Interviewer: The target is a Knr4/Smi1-like domain-containing protein from Nostocales, possibly just one domain of it: MKKREKIERDFQNLLEIIENQRPGYIAAMDEGVSDEIIRDCIKIHPIPEGLMAIYSCVKGLSVSKLIEKFDYPTDFIPGCDLINIYEFDKIINLLKAVHRNPEPWAWQPDMIPFLVYCDVDYYCVRTLPSDQSVVFCSKENQWITICQNIEDFILIITECYKQNAYFLDNVYLEKNYDLEEKIILNFNPNYYSQNDLKPEA

The starting binder is a nanobody: QVQLQESGGGLVQAGGSLRLSCTTSGFTRRSHQESWFRQAPGEEREFVGFIENAFSRYRYADSVKGRFTISRDNAKNTFYLQMNSLKTEDTAVYYCAANGPPLNKRYWGQGTQVTVSS

In silico complex, binder last:
């Protein structure tokens, strides 16, 4: 099985897990698009295969589907929406404008945003020759390296749903922070040594 | 529609402790940041501390670091400021704030008075 096809299968399995929790979720993310459309919409290149695989399966959160009254949280993971393929240009241009001369701890121009956390922070994938890691870019803190690629990120999220690190609490998608951390550590044993995520003393 | 309400302010002697509470309502999604500010008479509102909810990262102003602790209870839609080893310089109106939907605006409580006597 080619790497691209395995990533697509793993992502489709994740979508089915979310769909079972929240019926109608896949429809709210809409159908995927061709590789040509993905390359036209995402202006940071080369685009990692994992991100190509995601958008070949879905467009991301669709505003028109929200108008059709989806009764569950739209979150791909707690607090985060999967960026719609047609919103990438707007978001990337905003990030470039805000970070014209970025501090080393802030968003960098090699980082493609693909999840938005509460309209302000982003999960991104890096596009350096030897670094396609998934990072969380916060406006107010050093960015965090979550894992080494989109492929592992999909599996981390899958385990978080399967082990109830991500769960519905009434109308909110909530998370168990300790369990999420343990799952991340299984895929990225250097998580602590690279990032100091514990409160300062 | 979004509302924040502080409670727990009052008079306390220096060296004492107080716990402030901030109850939130009207958000359609959990706020991504909860914070505390304070304002002494005739001064600008000053940052006290926050929690960034994506990975539970905390930041505190140097003047309160080690003495104040922010925490939250999502089941009660409430977050807290535990203030220990209080000093007369901590006398201020304390405001809670939260950033969240829609449009990632910062919403403010009305404030609660904390007075630290010598």
């Amino acid at each position: 099985m080619k790497k691209r096809e395995k990533i697509e299968r793993d992502f489709q399995n994740l979508l089915e897990i979310i769909e079972n929790q929240r019926p109608g979720y896949i429809a709210a993310m809409d159908e995927g698009v061709s590789d040509e459309i993905i390359r036209d919409c995402i202006k940071i290149h080369p685009i990692p295969e994992g991100l190509m695989a995601i958008y070949s399966c879905v467009k991301g959160l669709s505003v028109s589907k929200l108008i059709e009254k989806f009764d569950y949280p739209t979150d791909f993971i707690p607090g985060c929406d999967l960026i719609n393929i047609y919103e990438f240009d707007k978001i990337i241009n905003l990030l470039k404008a805000v970070h014209r001369n970025p501090e080393p701890w802030a968003w960098q121009p090699d980082m493609i945003p693909f999840l938005v956390y509460c309209d302000v922070d982003y999960y991104c994938v890096r596009t350096l020759p030897s670094d396609q890691s998934v990072v969380f870019c916060s406006k107010e803190n050093q960015w965090i390296t979550i894992c080494q690629n989109i492929e592992d990120f999909i599996l981390i999220i899958t385990e978080c749903y399967k082990q109830n690190a991500y769960f519905l609490d009434n109308v909110y998608l909530e998370k168990n922070y300790d369990l999420e951390e343990k799952i991340i550590l299984n895929f990225n044993p250097n998580y602590y040594s690279q990032n100091d995520l514990k409160p300062e003393a | 529609q979004v509302q924040l309400q502080e409670s727990g302010g009052g008079l306390v002697q220096a060296g004492g402790s107080l716990r402030l509470s901030c109850t939130t309502s009207g958000f359609t999604r959990r706020s991504h940041q909860e914070s505390w500010f304070r304002q002494a008479p005739g001064e600008e509102r000053e940052f006290v501390g926050f929690i960034e909810n994506a990975f539970s990262r905390y930041r505190y102003a140097d003047s309160v670091k080690g003495r104040f602790t922010i925490s939250r209870d999502n089941a009660k839609n409430t977050f807290y400021l535990q203030m220990n080893s209080l000093k007369t310089e901590d006398t201020a109106v304390y405001y809670c704030a939260a950033n969240g939907p829609p449009l990632n605006k910062r919403y403010w409580g009305q404030g609660t008075q904390v007075t630290v006597s010598s």

How does it sit on the target?

Designer: Mainly through CDR1 and CDR2. In CDR1, R29 and R30 pair with acidic target residues, while H32 lies against target Y117, C118 and V120. In CDR2, F55 rests among target Y123, F136, I144 and I146. Numbering runs sequentially along each chain, not by an antibody scheme. All structures and binding effects here are computed, not measured.

Interviewer: Tell me whether the R30S mutant gains or loses affinity.

Designer: It loses a great deal of predicted affinity. Binder R30 lies against target Y172 and forms a salt bridge with target E174. Serine is probably too short for the packing and has no charge to offer, and the mutant finds no reliable pose. The starting design remains the reference, the best so far, on which the next mutant is built.

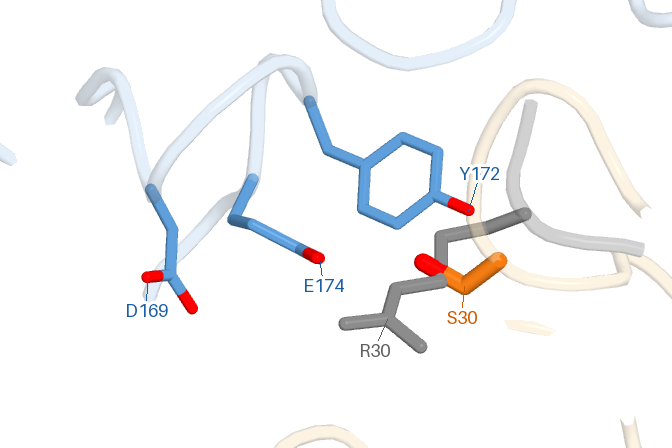
R30S overlaid on the reference pose near target D169, Y172 and E174, with the old side chain gray, the new one orange and target residues blue. The close-ups each come from a single predicted structure, whose polar contacts are dashed; the description keeps to bonds found in a majority of the models.

Interviewer: Does Y58N, in CDR2, give the target a stronger partner than the reference?

Designer: Yes, a stronger predicted partner, and it becomes the reference. Neither residue at 58 keeps a lasting target contact, so the effect seems indirect. Binder H32 gains a hydrogen bond to target D121. Binder E52 loses its hydrogen bond to target S138 but no longer sits close to D121, which may ease repulsion between the acids.

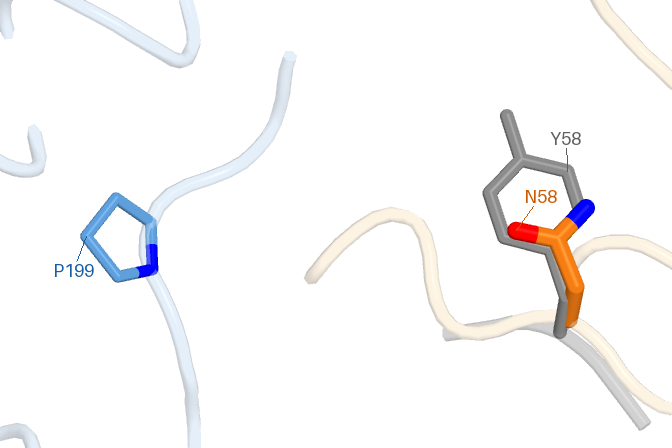
Y58N, shown with target P199.

Interviewer: Rate R30S on this new reference: helps, hurts, or neutral?

Designer: It hurts predicted binding badly. Arginine still meets target Y172 and E174 in the reference, and the serine mutant again cannot be placed with confidence. Y58N does not compensate.

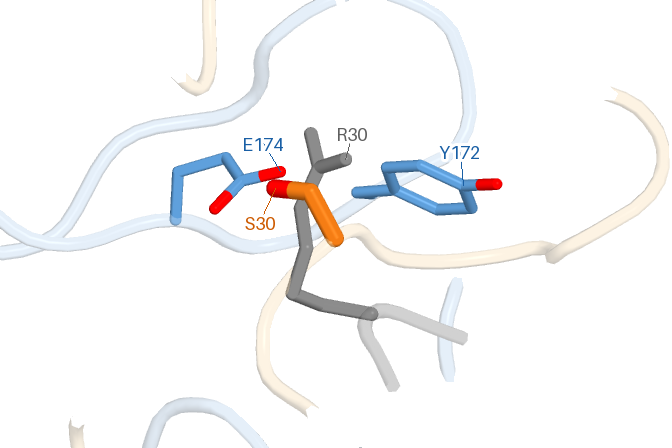
R30S overlaid on the reference pose beside target Y172 and E174.

Interviewer: Is S56T, in CDR2, likely to strengthen binding?

Designer: No, it is predicted to weaken it greatly. The serine nestles against target Y177, whereas the mutant has no dependable pose. Threonine keeps the hydroxyl and adds only a methyl branch, which suggests there is little spare room here.

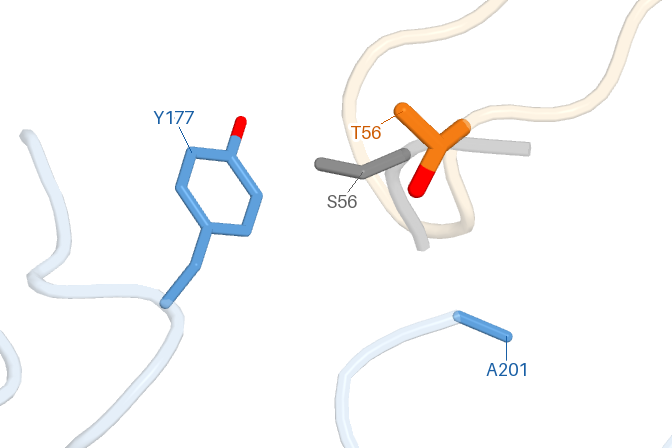
S56T with target Y177 and A201.

Interviewer: Does a mutant combining A54D, S56K and R57L in CDR2 gain or lose affinity?

Designer: It loses heavily in the prediction, with no clear pose. In the reference, A54 touches target Y117 and F136, S56 meets target Y177, and R57 lies along target N141 and I144 while hydrogen-bonding to the backbone of Q142. Larger, charged groups may fit poorly against those rings, and leucine's side chain cannot hydrogen-bond, but no single substitution can be blamed.

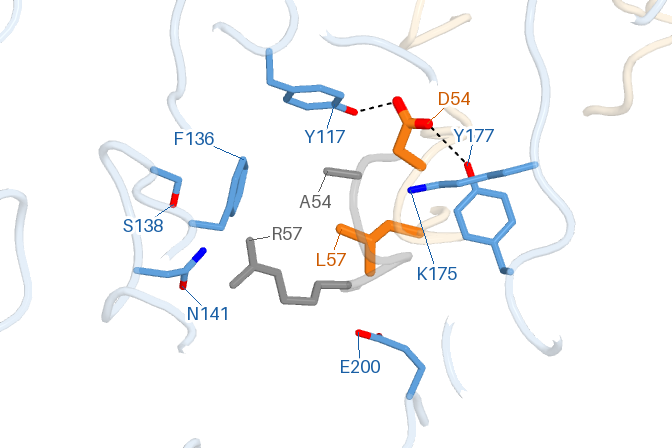
A54D and R57L with target residues including Y117, F136, N141 and Y177.

Interviewer: Could S31L, N53G and P101I together, one in each CDR, make a stronger partner?

Designer: No, the modelled partner is far weaker, and its placement is uncertain. Beforehand, S31 just grazes target Y117, the backbone of N53 hydrogen-bonds to target Y177, and P101 has no consistent contact. Adding glycine and removing proline could loosen the loops, and leucine could crowd its surroundings, but these effects cannot be separated.

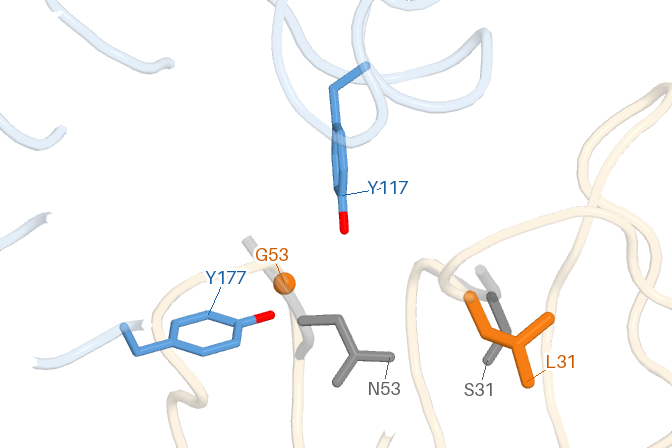
N53G and S31L overlaid on the reference pose near target Y117 and Y177.

Interviewer: How would you rate R29S, R30S and F55D together?

Designer: They hurt predicted binding severely and leave no trustworthy pose. Binder R29 gives up its salt bridges to target D75 and D81, R30 gives up target E174, and a charge replaces the ring in the hydrophobic patch. R30S alone is already very damaging, so this says little about the other two individually.

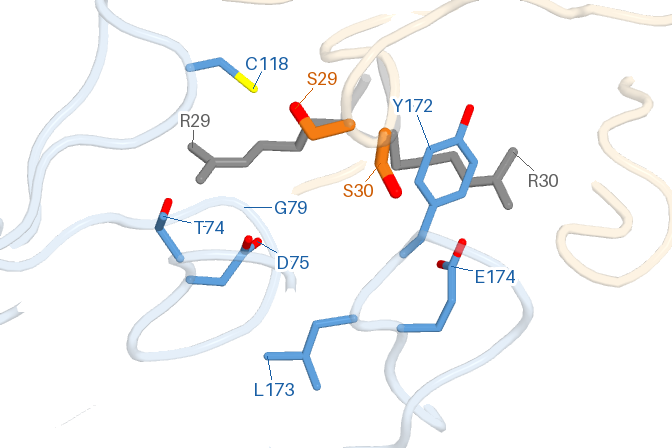
R29S and R30S overlaid on the reference pose, with target residues including T74, D75, Y172 and E174.

Interviewer: Is F27V, in CDR1, likely to strengthen binding?

Designer: No, much weaker binding is expected, with no settled pose. F27 hydrogen-bonds to target Y172 through its backbone, which valine could also do, so the contacts don't explain the loss. The ring may help hold CDR1 in shape.

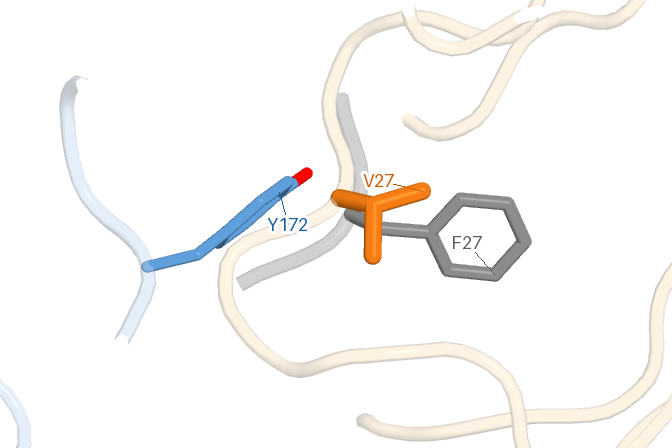
F27V overlaid on the reference pose beside target Y172.

Interviewer: Tell me whether F55I gains or loses affinity.

Designer: Computed affinity falls sharply. Isoleucine still meets target F136 and I144 but not Y123 or I146, and binder H32 loses its hydrogen bond to target D121. Being hydrophobic is apparently not enough, as this patch seems to need the breadth of a flat ring.

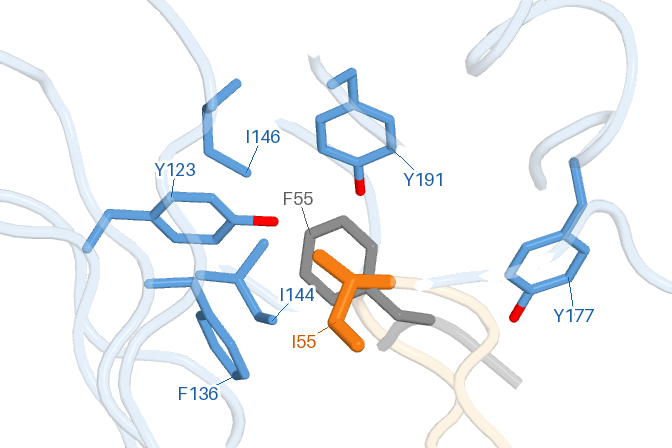
F55I among target residues including Y123, F136, I144 and I146.

Interviewer: Does R29H make a stronger partner than the reference?

Designer: No, a far weaker one by prediction. The arginine forms salt bridges with target D75 and D81, and hydrogen-bonds to target T74 and the backbone of G79. With histidine, no convincing pose emerges. Shorter and mostly uncharged at neutral pH, it probably cannot satisfy this acidic site.

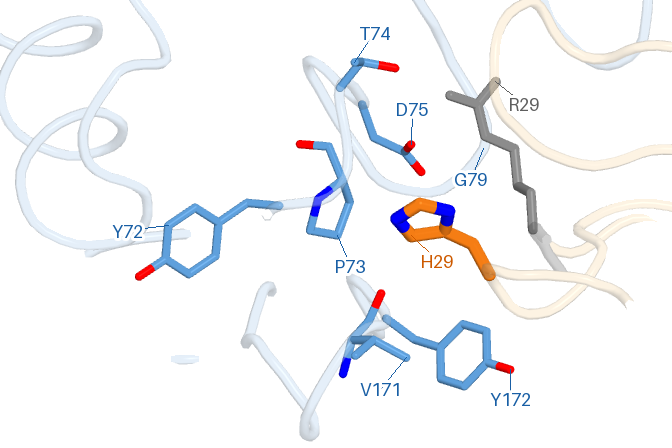
R29H with target residues including T74, D75 and G79.

Interviewer: Rate E34V, in CDR1: helps, hurts, or neutral?

Designer: It hurts modelled binding greatly. Neither residue holds a target contact, yet the binder shifts. Binder R30 and R106 gain salt bridges to target D169 and E140, respectively, but H32 leaves target C118, and binder Q33 and L103 lose hydrogen bonds to target E140 and D119. E34 may help position the loops. New salt bridges need not mean a better interface.

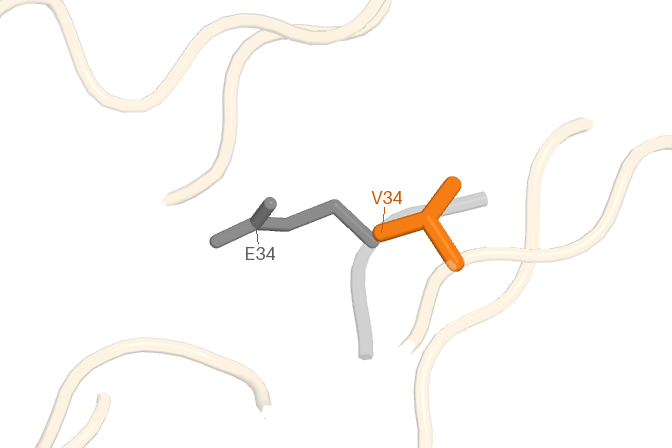
E34V, with no target residue near enough to draw.

Interviewer: Is S56D likely to strengthen binding?

Designer: No, predicted binding is far weaker, and serine's fit against target Y177 gives way to an unresolved pose. Charge may contribute, but neutral threonine also fares badly. Size is the likelier common cause, since threonine, aspartate and the lysine in the combined mutant are all bigger than serine.

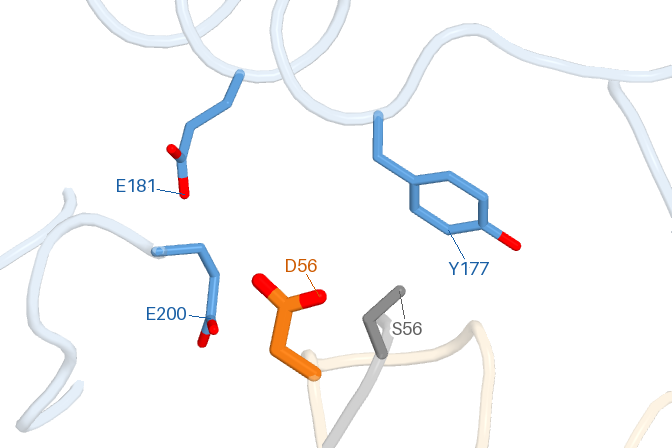
S56D overlaid on the reference pose near target Y177, E181 and E200.

Interviewer: Does the H32P mutant gain or lose affinity?

Designer: It gains predicted affinity and becomes the reference, keeping Y58N. Proline retains the packing against target Y117, C118 and V120, though not the hydrogen bond to D121. Binder R30 gains a backbone hydrogen bond to target Y117 as A54 loses its own, and R30 now also lies against target E174. Proline restricts the backbone, so it may steady CDR1 in a suitable shape.

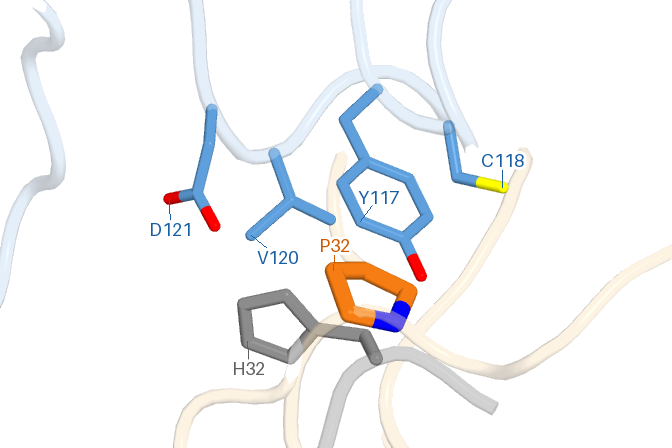
H32P with target Y117, C118, V120 and D121.

Interviewer: Do Q33R in CDR1, plus L103T and N104D in CDR3, give the target a stronger partner?

Designer: Yes, a stronger one in the prediction, and all three join the reference. Where Q33 only brushes target E140, arginine forms salt bridges with target D121 and E140 and a hydrogen bond to S138. Binder D104 stays against target V120, adding a salt bridge to K139 and a backbone-to-backbone hydrogen bond with C118. Position 103 makes only glancing contact either way, and binder E52 regains its bond to target S138. Better charge matching is a plausible reason, but the credit belongs to the set.

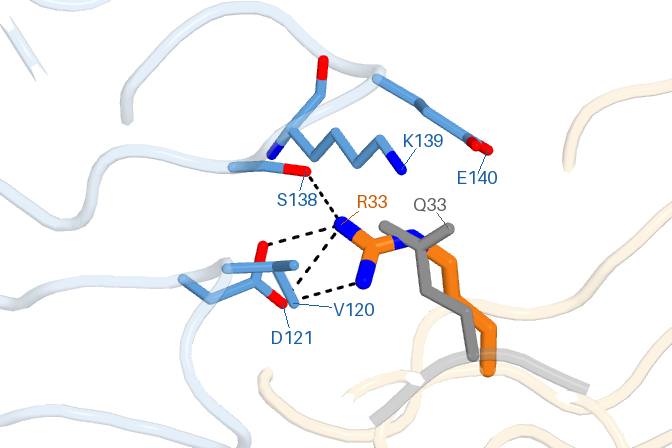
Q33R with target V120, D121, S138, K139 and E140.

Interviewer: With those in place, does R30S help, hurt, or do neither?

Designer: It still hurts predicted binding greatly. Here R30 has its backbone bond to target Y117, packing against Y172 and E174, and the salt bridge to E174. Serine keeps no stable contact, and the binder adopts another pose, suggesting that this arginine helps set its orientation.

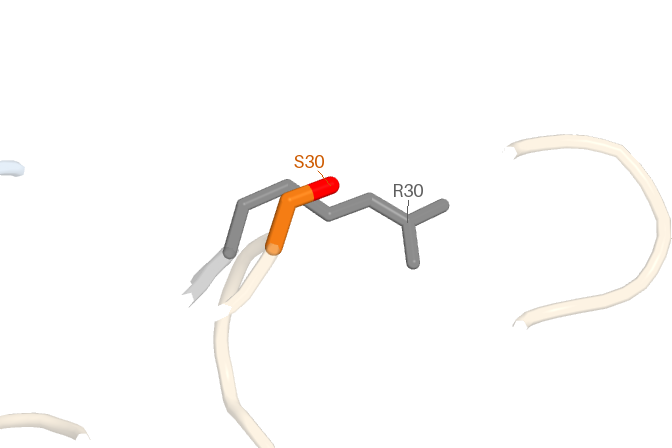
R30S with the reference binder overlaid on the mutant's pose, and no target residue near enough to draw.

Interviewer: Is F55R likely to strengthen binding?

Designer: No, it is expected to weaken it greatly. The binder sits differently, with the arginine pairing with target D119 instead of covering Y123, F136, I144 and I146. Burying a charge in that patch is probably too costly, and the new salt bridge does not make up for the loss.

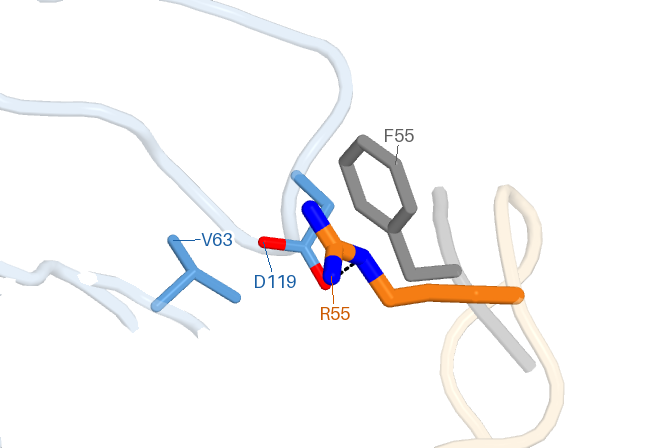
F55R with the reference binder overlaid on the mutant's pose, near target V63 and D119.

Interviewer: Which design ranks best overall?

Designer: The one carrying H32P, Q33R, Y58N, L103T and N104D. It is predicted to bind far better than the start, with a confidently modelled interface.

Its sequence is: QVQLQESGGGLVQAGGSLRLSCTTSGFTRRSPRESWFRQAPGEEREFVGFIENAFSRNRYADSVKGRFTISRDNAKNTFYLQMNSLKTEDTAVYYCAANGPPTDKRYWGQGTQVTVSS

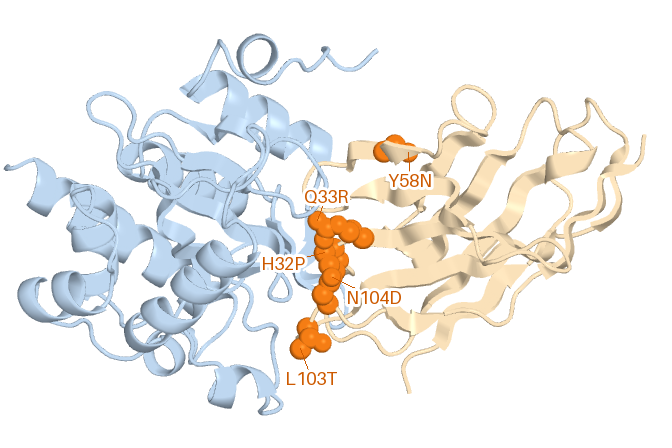
The whole final complex, with the target pale blue, the binder pale orange and side chains that differ from the start as orange spheres.

Interviewer: So what does this target want from a binder?

Designer: The predictions favor long, positive side chains in CDR1 facing the target's acids: R29 for D75 and D81, and R30 for E174. In CDR2 they favor an aromatic F55 across the target's Y123, F136, I144 and I146, with a small serine at 56 against Y177. Proline suits binder position 32, beside target Y117 and C118. They also favor R33 near target D121 and E140 and D104 near target K139, though only as judged together with T103.

Binder F27, E34 and N58 are preferred too, perhaps for loop shape. The predictions argue against shortening the arginines at 29 and 30, enlarging residue 56, or trading the ring at 55 for a branched or charged side chain.